# Designing a minibinder against an AraC-like DNA-binding protein

The target is an AraC-like DNA-binding protein from Methylobacterium.

Target sequence: MLLAACLNGKPLPGGAKAPEALDEDGELAKAIRRYIKEQLADPDLGPDTICRQFALSRGRLYRLMRGSGTIATTIRRLRLVHAYGEIVAGRYTGSSAEVVAARSGFRQERSFRRAFVQEFSLSPAALQAKAETGLRTPLPASGLVIADWFNDL

Starting binder: QSVNLPALMLEFIEYMAKEKKFSKKQLKKVERVFDESIEKKLSLKETIKNVKKEAKKILKEKGDDKADKKVDDKFDMFIFMVKAIKKYMKQ

The predicted pose of the binder on its target:
Amino acid sequence: MLLAACLNGKPLPGGAKAPEALDEDGELAKAIRRYIKEQLADPDLGPDTICRQFALSRGRLYRLMRGSGTIATTIRRLRLVHAYGEIVAGRYTGSSAEVVAARSGFRQERSFRRAFVQEFSLSPAALQAKAETGLRTPLPASGLVIADWFNDL
Amino acid sequence: QSVNLPALMLEFIEYMAKEKKFSKKQLKKVERVFDESIEKKLSLKETIKNVKKEAKKILKEKGDDKADKKVDDKFDMFIFMVKAIKKYMKQ
């Protein structure tokens, strides 16, 4: 795995120095979080698919992810946070509620809507309306700050 | 059309504060750090660094021994949200 090659590796023949000591479990956990973020739209994403991708036992996966909540909770929150950003950006203007849910990795619109309300205390439709009036506005005099922040990424 | 990222970060700060059960005084302390960062025209990364530092301090005062990880994870979520916006907005 790419992480194993980067962490605590012995030097190759020829005198390459070992990399600076790294927390192997910390780096593996970061790789798992990146994978989750890349696969959020797949409704089958879960412990089994992660274990297969990283050649991990369920027990090791749960130990690596301990302290961040359950695997299911982590996936759900990332899906909801990603969807929140996409709604604010206007991605779903004109889309059915079923399309929004599917692109967010939920099998059913009702499940998406309920989870979203539970997390953010407003519906996806209400967020879209709020974005139109306050979050997604014509550039004001402060537009320079906004542009700098996008570039900082 | 654009997105007001400072307004979005403020919304996210309030969301985090509600989830972590910050008092009104504690939320005000974080918002003051945010406001100062905006006034000084700090970058997104510098603003997040300052806000995270204050949020971690508050959780440590509440006895949370995992304050650093919890706050880092929350702001990783915020960055993920902003990257989703950026990808869609074609900046």

All structures and binding effects here come from computation, and none has been measured.

## Helix 1 and the flanking loops

The first mutant carries p.Glu19Asp in binder helix 1, where Glu19 forms a salt bridge with the target's Arg77 but lies near its like-charged Glu119. The mutation is predicted to be favorable for binding, and this mutant becomes the incumbent, the design on which further mutations build. Asp19 keeps both interactions. A shorter side chain may hold the bridge with less loss of flexibility, but the contacts do not explain the gain.

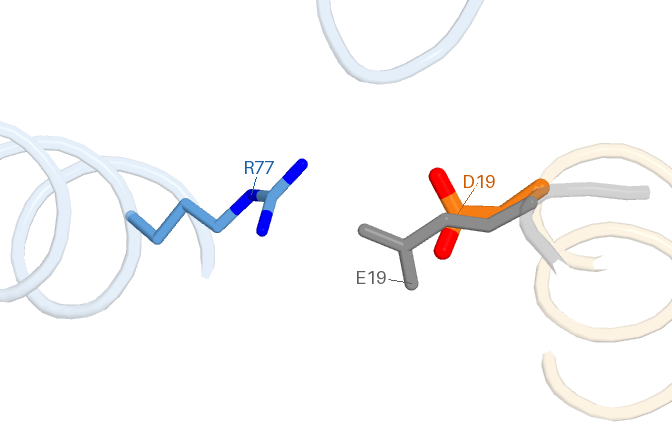
The p.Glu19Asp site beside target Arg77, with the old side chain gray, the new one orange and target residues blue. Each close-up shows one of several predicted models, with close polar atoms joined by dashes; the discussion ignores those that don't recur across predictions.

Next come p.Ser2Lys, p.Leu5Tyr, p.Ser43Ala and p.Leu44Phe. Binder Ser2 makes a backbone hydrogen bond with target Thr137, and Ser43 is peripheral. Leu5 packs against the target's Trp149 and Phe150, and Leu44, in helix 3, against its Trp149, Asp152 and Leu153. If these mutations are introduced, the predicted verdict is severe impairment, so the incumbent stays. Lys2 makes no steady contact, and Phe44 loses the hold on Asp152. Both new rings reach Trp149 and Phe150, but they may crowd a patch better suited to aliphatic side chains.

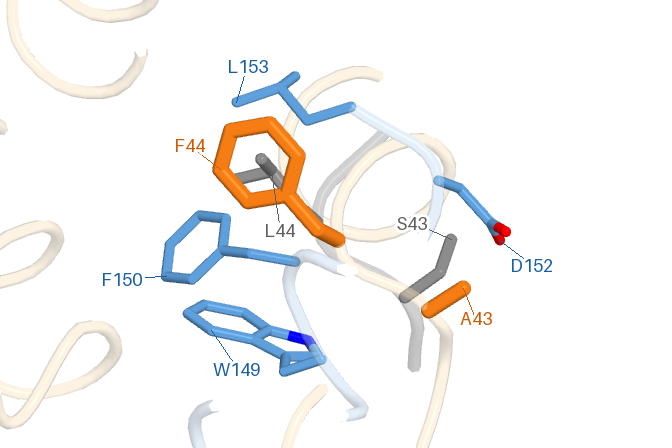
Mutations p.Leu44Phe and p.Ser43Ala near target Trp149, Phe150, Asp152 and Leu153.

Another mutant combines p.Leu5Ile, at that same patch, with p.Lys69Phe and p.Tyr88Ala in helix 4. Binder Lys69 touches target Gly67 near the positive Arg33, while Tyr88 lies against target Ala89, Gly90 and Arg91. Together they improve predicted binding, and all are carried forward. Ile5 retains leucine's partners, Phe69 touches Gly67 without the charge, and Ala88 still meets Arg91. Binder Asp76 also gains a salt bridge with target Lys37. Relief of repulsion may help, though no single mutation can be credited.

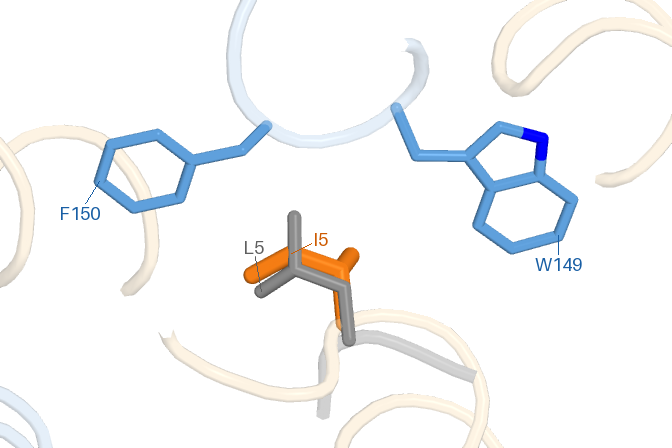
Mutation p.Leu5Ile beside target Trp149 and Phe150.

The set p.Ser2Met, p.Phe69Glu, p.Asp73Phe and p.Ile85Val follows. Binder Ser2 now only grazes the target, Phe69 touches target Gly67, Asp73 has no steady partner, and Ile85 contacts target Gly85, Val88 and Phe150. The set is computed to be favorable and gives the new incumbent. Met2 settles against the target's Ile146, Ala147 and Phe150, and Phe73 against its Thr74 and Leu78. Glu69 hardly reaches Gly67, and Val85 keeps only Gly85. Newly buried nonpolar surface plausibly outweighs these losses.

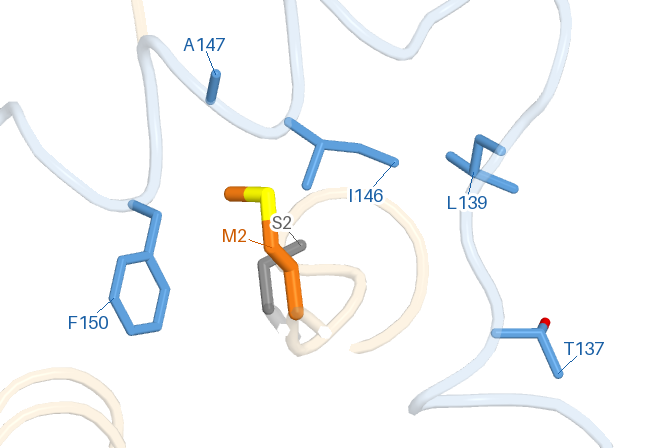
Mutation p.Ser2Met with target Thr137, Leu139, Ile146, Ala147 and Phe150.

## The binding faces of helices 1 and 4

The next mutant carries p.Met9Phe, p.Glu11Ile, p.Lys74Gln and p.Val85Ile. Binder Met9 touches target Trp149, Glu11 pairs with target Lys130, Lys74 sits near the like-charged target Arg77, and Val85 covers target Gly85. If these are introduced, the expected verdict is essentially no change, and the incumbent remains. Phe9 still meets Trp149, and Ile85 adds target Val88. The salt bridge disappears, but so does the repulsion, so gains and losses may cancel.

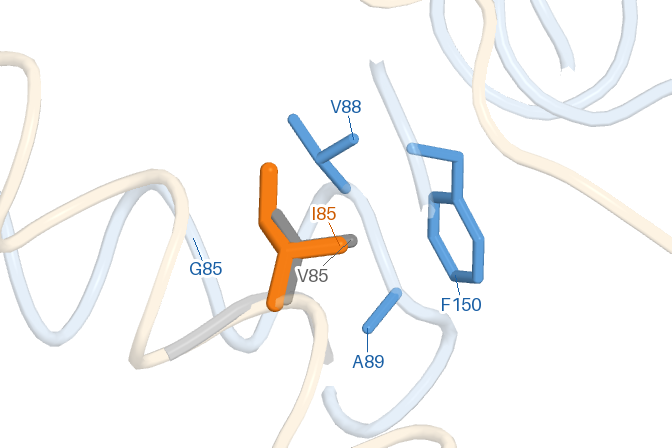
Mutation p.Val85Ile with target Gly85, Val88, Ala89 and Phe150.

Now consider p.Pro6Phe, p.Tyr15Asn and p.Lys86Arg. Binder Pro6 packs against target Ile146 and Trp149. Tyr15 hydrogen-bonds to target Glu119 and leans on Phe120, while Lys86 bonds to the backbone of target Phe150 and Leu153. In this binder, the trio greatly impairs modelled binding and is dropped. Phe6 reaches more target surface, but Asn15 keeps only a bond to the Glu119 backbone, and Arg86 loses lysine's hydrogen bonds. The binder's Asp19 also parts from target Arg77. Extra bulk apparently cannot make up for these interactions.

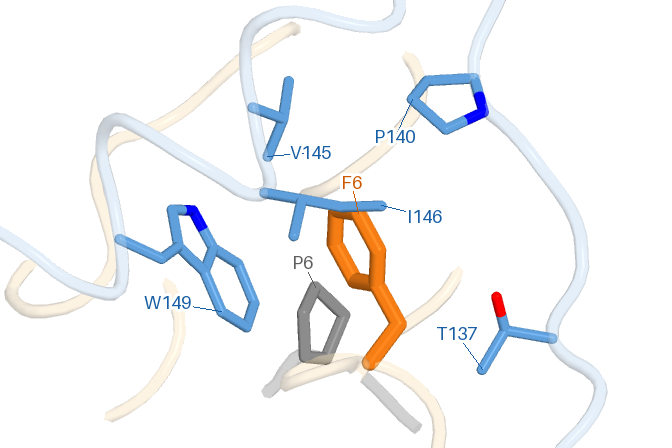
Mutation p.Pro6Phe with target Thr137, Pro140, Val145, Ile146 and Trp149.

Mutations p.Leu8Val, p.Glu11Ala, p.Ile38Ala and p.Glu69Gln come together. Binder Leu8, Glu11 and Ile38 engage the target's Tyr84, Lys130 and Trp149, respectively, while Glu69 is marginal. The combination is predicted to be strongly unfavorable and is rejected. No reliable bound arrangement emerges, so new contacts are unknown. Shortening several supporting side chains at once may leave too little to seat the binder.

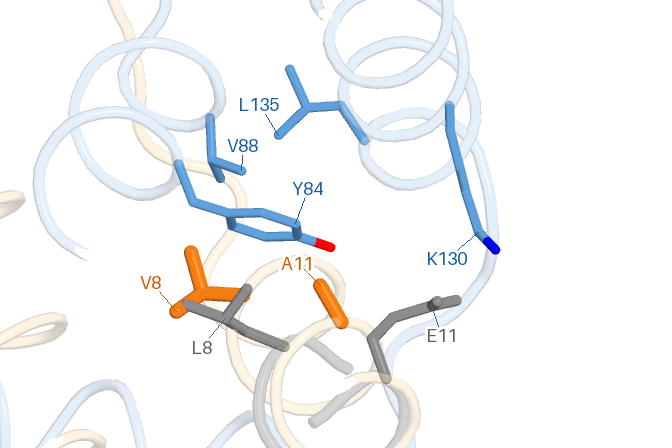
Mutations p.Leu8Val and p.Glu11Ala with target Tyr84, Val88, Lys130 and Leu135.

## The amino terminus and helix 2

The following mutant has p.Gln1Ser, p.Ile38Val and p.Lys74Gln. Binder Gln1 rests on target Arg136, Ile38 in helix 2 touches target Trp149, and Lys74 neighbors target Arg77. With these introduced, the computed verdict is no appreciable change, leaving the incumbent in place. Val38 preserves the tryptophan contact, while Ser1 and Gln74 only brush the target. One repulsion goes, but another appears between binder Lys66 and target Arg66, perhaps offsetting it.

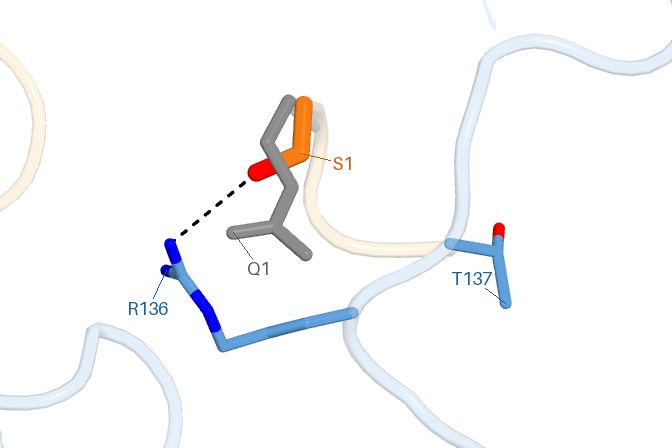
Mutation p.Gln1Ser near target Arg136 and Thr137.

On its own, p.Gln1Ser shortens the residue resting on target Arg136. It has virtually no effect on predicted binding and is not kept. Ser1 merely skims target Thr137, suggesting that the terminal contact with Arg136 contributes little.

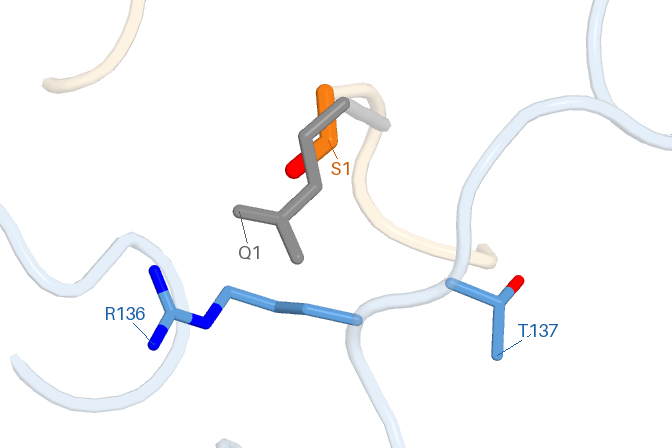
The lone p.Gln1Ser mutation with target Arg136 and Thr137.

## The middle of helix 4

Mutation p.Phe80Val replaces a binder ring that lies against the target's Lys37, Leu40, Leu78 and His82. It is predicted to be about neutral, and the incumbent stands. Val80 gives up both leucines, keeps Lys37 and His82, and picks up target Val81. Nearby, binder Phe73 gains target Arg77 and binder Ala84 gains target Gly85, so the helix may resettle enough to compensate.

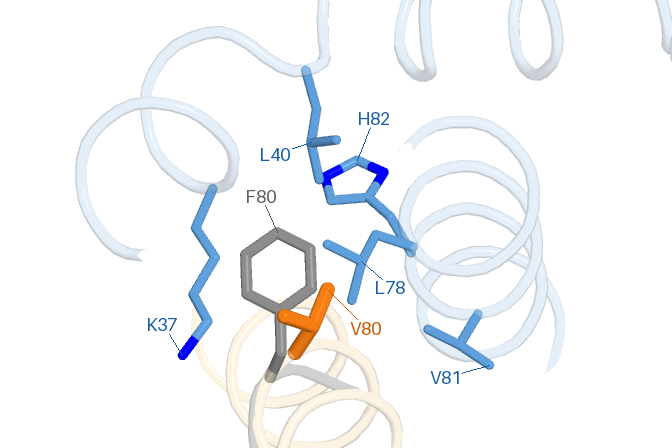
Mutation p.Phe80Val with target Lys37, Leu40, Leu78, Val81 and His82.

Next are p.Thr47Trp, p.Met81Phe, p.Val85Ile and p.Lys90Asp. Binder Thr47 touches target Trp149, Met81 fits against target Val81 and Tyr84, Val85 meets target Gly85, and Lys90 has no steady partner. If these are introduced, the modelled verdict is severe impairment, with no dependable pose, and the mutant is discarded. Ile85 is present in earlier designs that dock well, so suspicion falls mainly on the large rings entering packed sites.

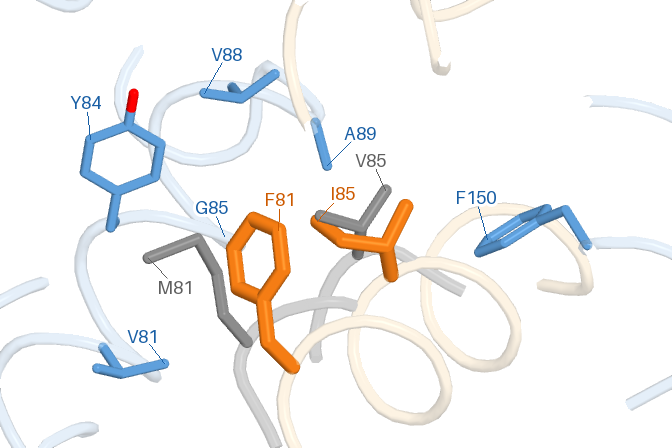
Mutations p.Met81Phe and p.Val85Ile with target Val81, Tyr84, Gly85, Val88, Ala89 and Phe150.

Another mutant joins p.Met81Phe with p.Leu8Ile, p.Leu44His and p.Glu69Leu. Binder Met81 and Leu8 share target Tyr84, Leu44 covers target Trp149, Asp152 and Leu153, and Glu69 grazes target Gly67. Together the mutations sharply impair predicted binding and are not adopted. Again the binder cannot be placed with confidence. A rigid ring may fit poorly where flexible methionine sits, although polar histidine on the hydrophobic patch could also be responsible.

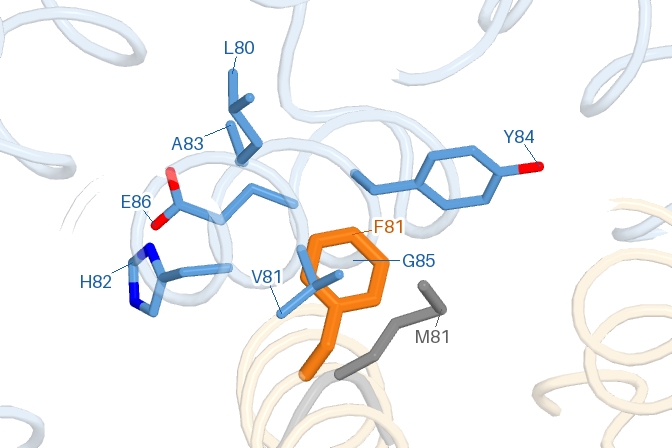
Mutation p.Met81Phe, laid onto the earlier design's pose, beside target residues Leu80 through Glu86.

## Around the target's Trp149 and Phe150

The set p.Asn4Tyr, p.Tyr15Phe, p.Phe34Leu and p.Leu44Ala alters several regions. Binder Asn4 makes a backbone hydrogen bond with target Leu135, Tyr15 bonds to target Glu119, and Phe34 and Leu44 both touch target Trp149. The set is expected to be highly unfavorable, so the incumbent is retained. Tyr4 preserves the backbone bond, but Phe15 lacks the hydroxyl for Glu119. Leu34 leaves the interface, Ala44 loses target Asp152, and binder Pro6 slips off Trp149. A loosened enclosure around the tryptophan probably contributes.

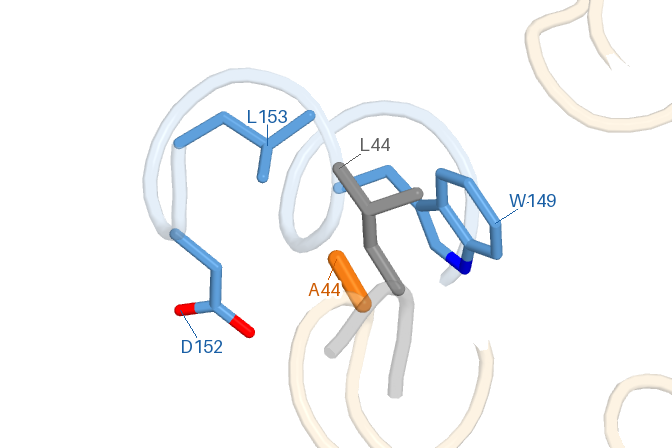
Mutation p.Leu44Ala with target Trp149, Asp152 and Leu153.

Then come p.Met2Lys, p.Ala84Pro and p.Ala88Tyr. Binder Met2 covers target Ile146, Ala147 and Phe150, Ala84 touches target His82, and Ala88 contacts target Glu86 and Arg91. With these introduced, the predicted verdict is impairment, and they are left behind. Charged Lys2 abandons the nonpolar patch. Pro84 shifts to target Gly85 and Glu86 and may distort helix 4, while Tyr88 keeps Arg91 but loses a backbone hydrogen bond to it. Any of these could matter.

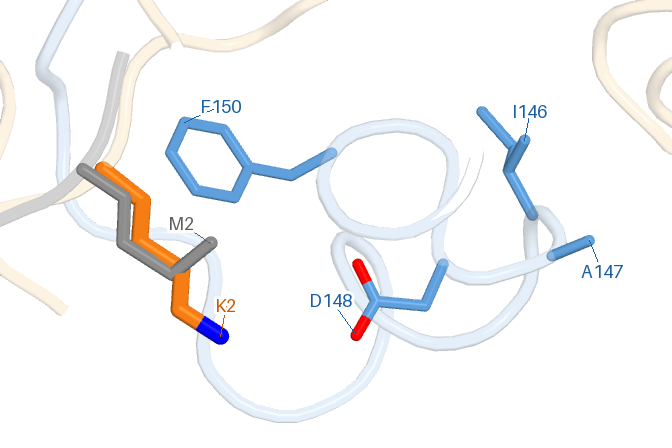
Mutation p.Met2Lys with target Ile146, Ala147, Asp148 and Phe150.

A further mutant carries p.Pro6Phe, p.Lys18Phe, p.Lys41His and p.Phe80Tyr. Binder Pro6 meets target Ile146 and Trp149, Lys18 hydrogen-bonds to target Ser121, Lys41 grazes target Val145, and Phe80 has target Leu78 among its partners. In combination they greatly weaken computed binding, and the incumbent stays. His41 packs against Val145, but Phe18 loses the hydrogen bond and Tyr80 loses Leu78. Binder Phe6 and Ile5 both miss Trp149, and Met2 leaves target Phe150. That last loss occurs in both Phe6 mutants, hinting that the ring displaces the binder's amino terminus.

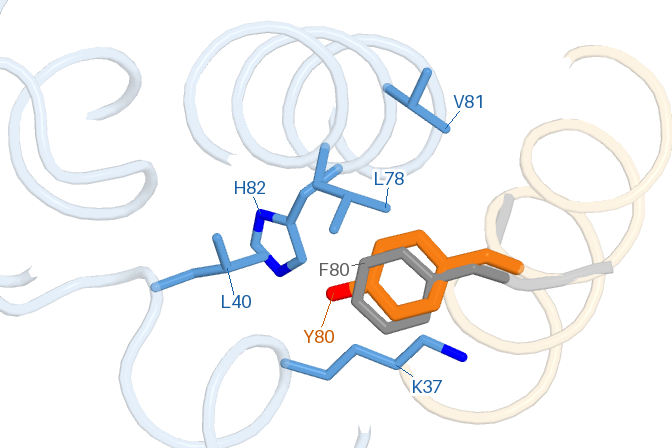
Mutation p.Phe80Tyr with target Lys37, Leu40, Leu78, Val81 and His82.

Mutations p.Gln1Ser, p.Ile38Val and p.Glu39Lys affect the binder's contacts with target Arg136 and Trp149, plus a helix 2 position with no steady partner. They are predicted to be roughly neutral and are not carried forward. Val38 still touches Trp149, while Ser1 and Lys39 make no lasting contact. The charge reversal is probably tolerated because it lies outside the interface.

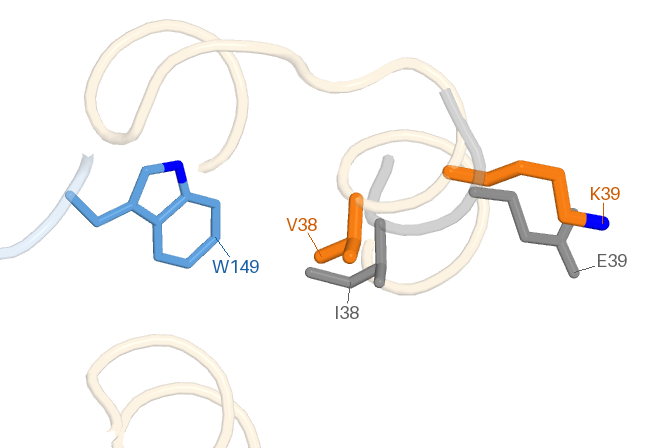
Mutations p.Ile38Val and p.Glu39Lys with target Trp149.

Alone, p.Ile38Val trims a methyl group from a side chain touching target Trp149. If it is introduced, the modelled verdict is no real change, and the incumbent holds. Valine keeps the contact, so the extra methyl appears dispensable.

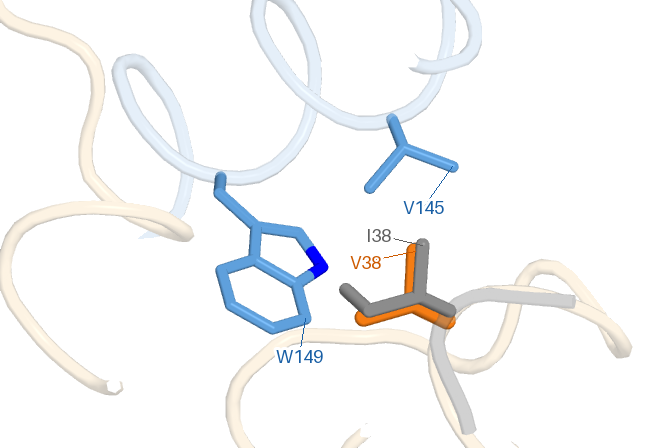
Mutation p.Ile38Val with target Val145 and Trp149.

## The whole interface

The best design is the fourth mutant, carrying p.Ser2Met, p.Leu5Ile, p.Glu19Asp, p.Lys69Glu, p.Asp73Phe, p.Ile85Val and p.Tyr88Ala relative to the start. Its predicted binding is far better than the starting binder's, and its interface is modelled with confidence.

Final binder: QMVNIPALMLEFIEYMAKDKKFSKKQLKKVERVFDESIEKKLSLKETIKNVKKEAKKILKEKGDDKADEKVDFKFDMFIFMVKAVKKAMKQ

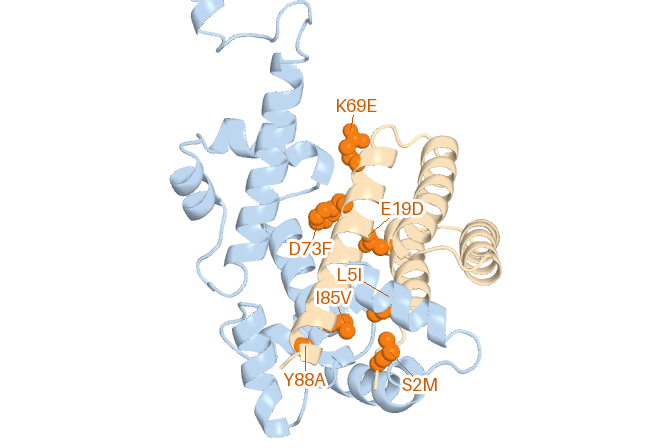
The final complex, with the target pale blue, the binder pale orange and side chains that differ from the start as orange spheres.

The predictions favor a close, largely nonpolar fit around the target's Trp149 and Phe150, supplied by binder Met2, Ile5, Pro6, Met9, Phe34, Ile38 and Leu44. Valine serves equally at position 38. Along helix 4, they favor Phe73 against target Thr74 and Leu78, flexible Met81 against target Val81 and Tyr84, and small residues at binder positions 84 and 88. Position 80 accepts phenylalanine or valine, and position 1 matters little.

Among polar contacts, they favor aspartate over glutamate at binder position 19, facing target Arg77. They also favor keeping binder Tyr15, Lys18 and Lys86 as hydrogen-bond donors to the target's Glu119, Ser121 and carboxy-terminal backbone, respectively.

The changes to avoid are lysine at binder position 2, proline at 84, aromatic rings at 5, 6, 47 or 81, and replacement of Tyr15 or Leu44. Each appears only in combined mutants, so these warnings are inferences. Overall, the predictions favor covering unused hydrophobic surface while preserving the fit of sites that are already packed.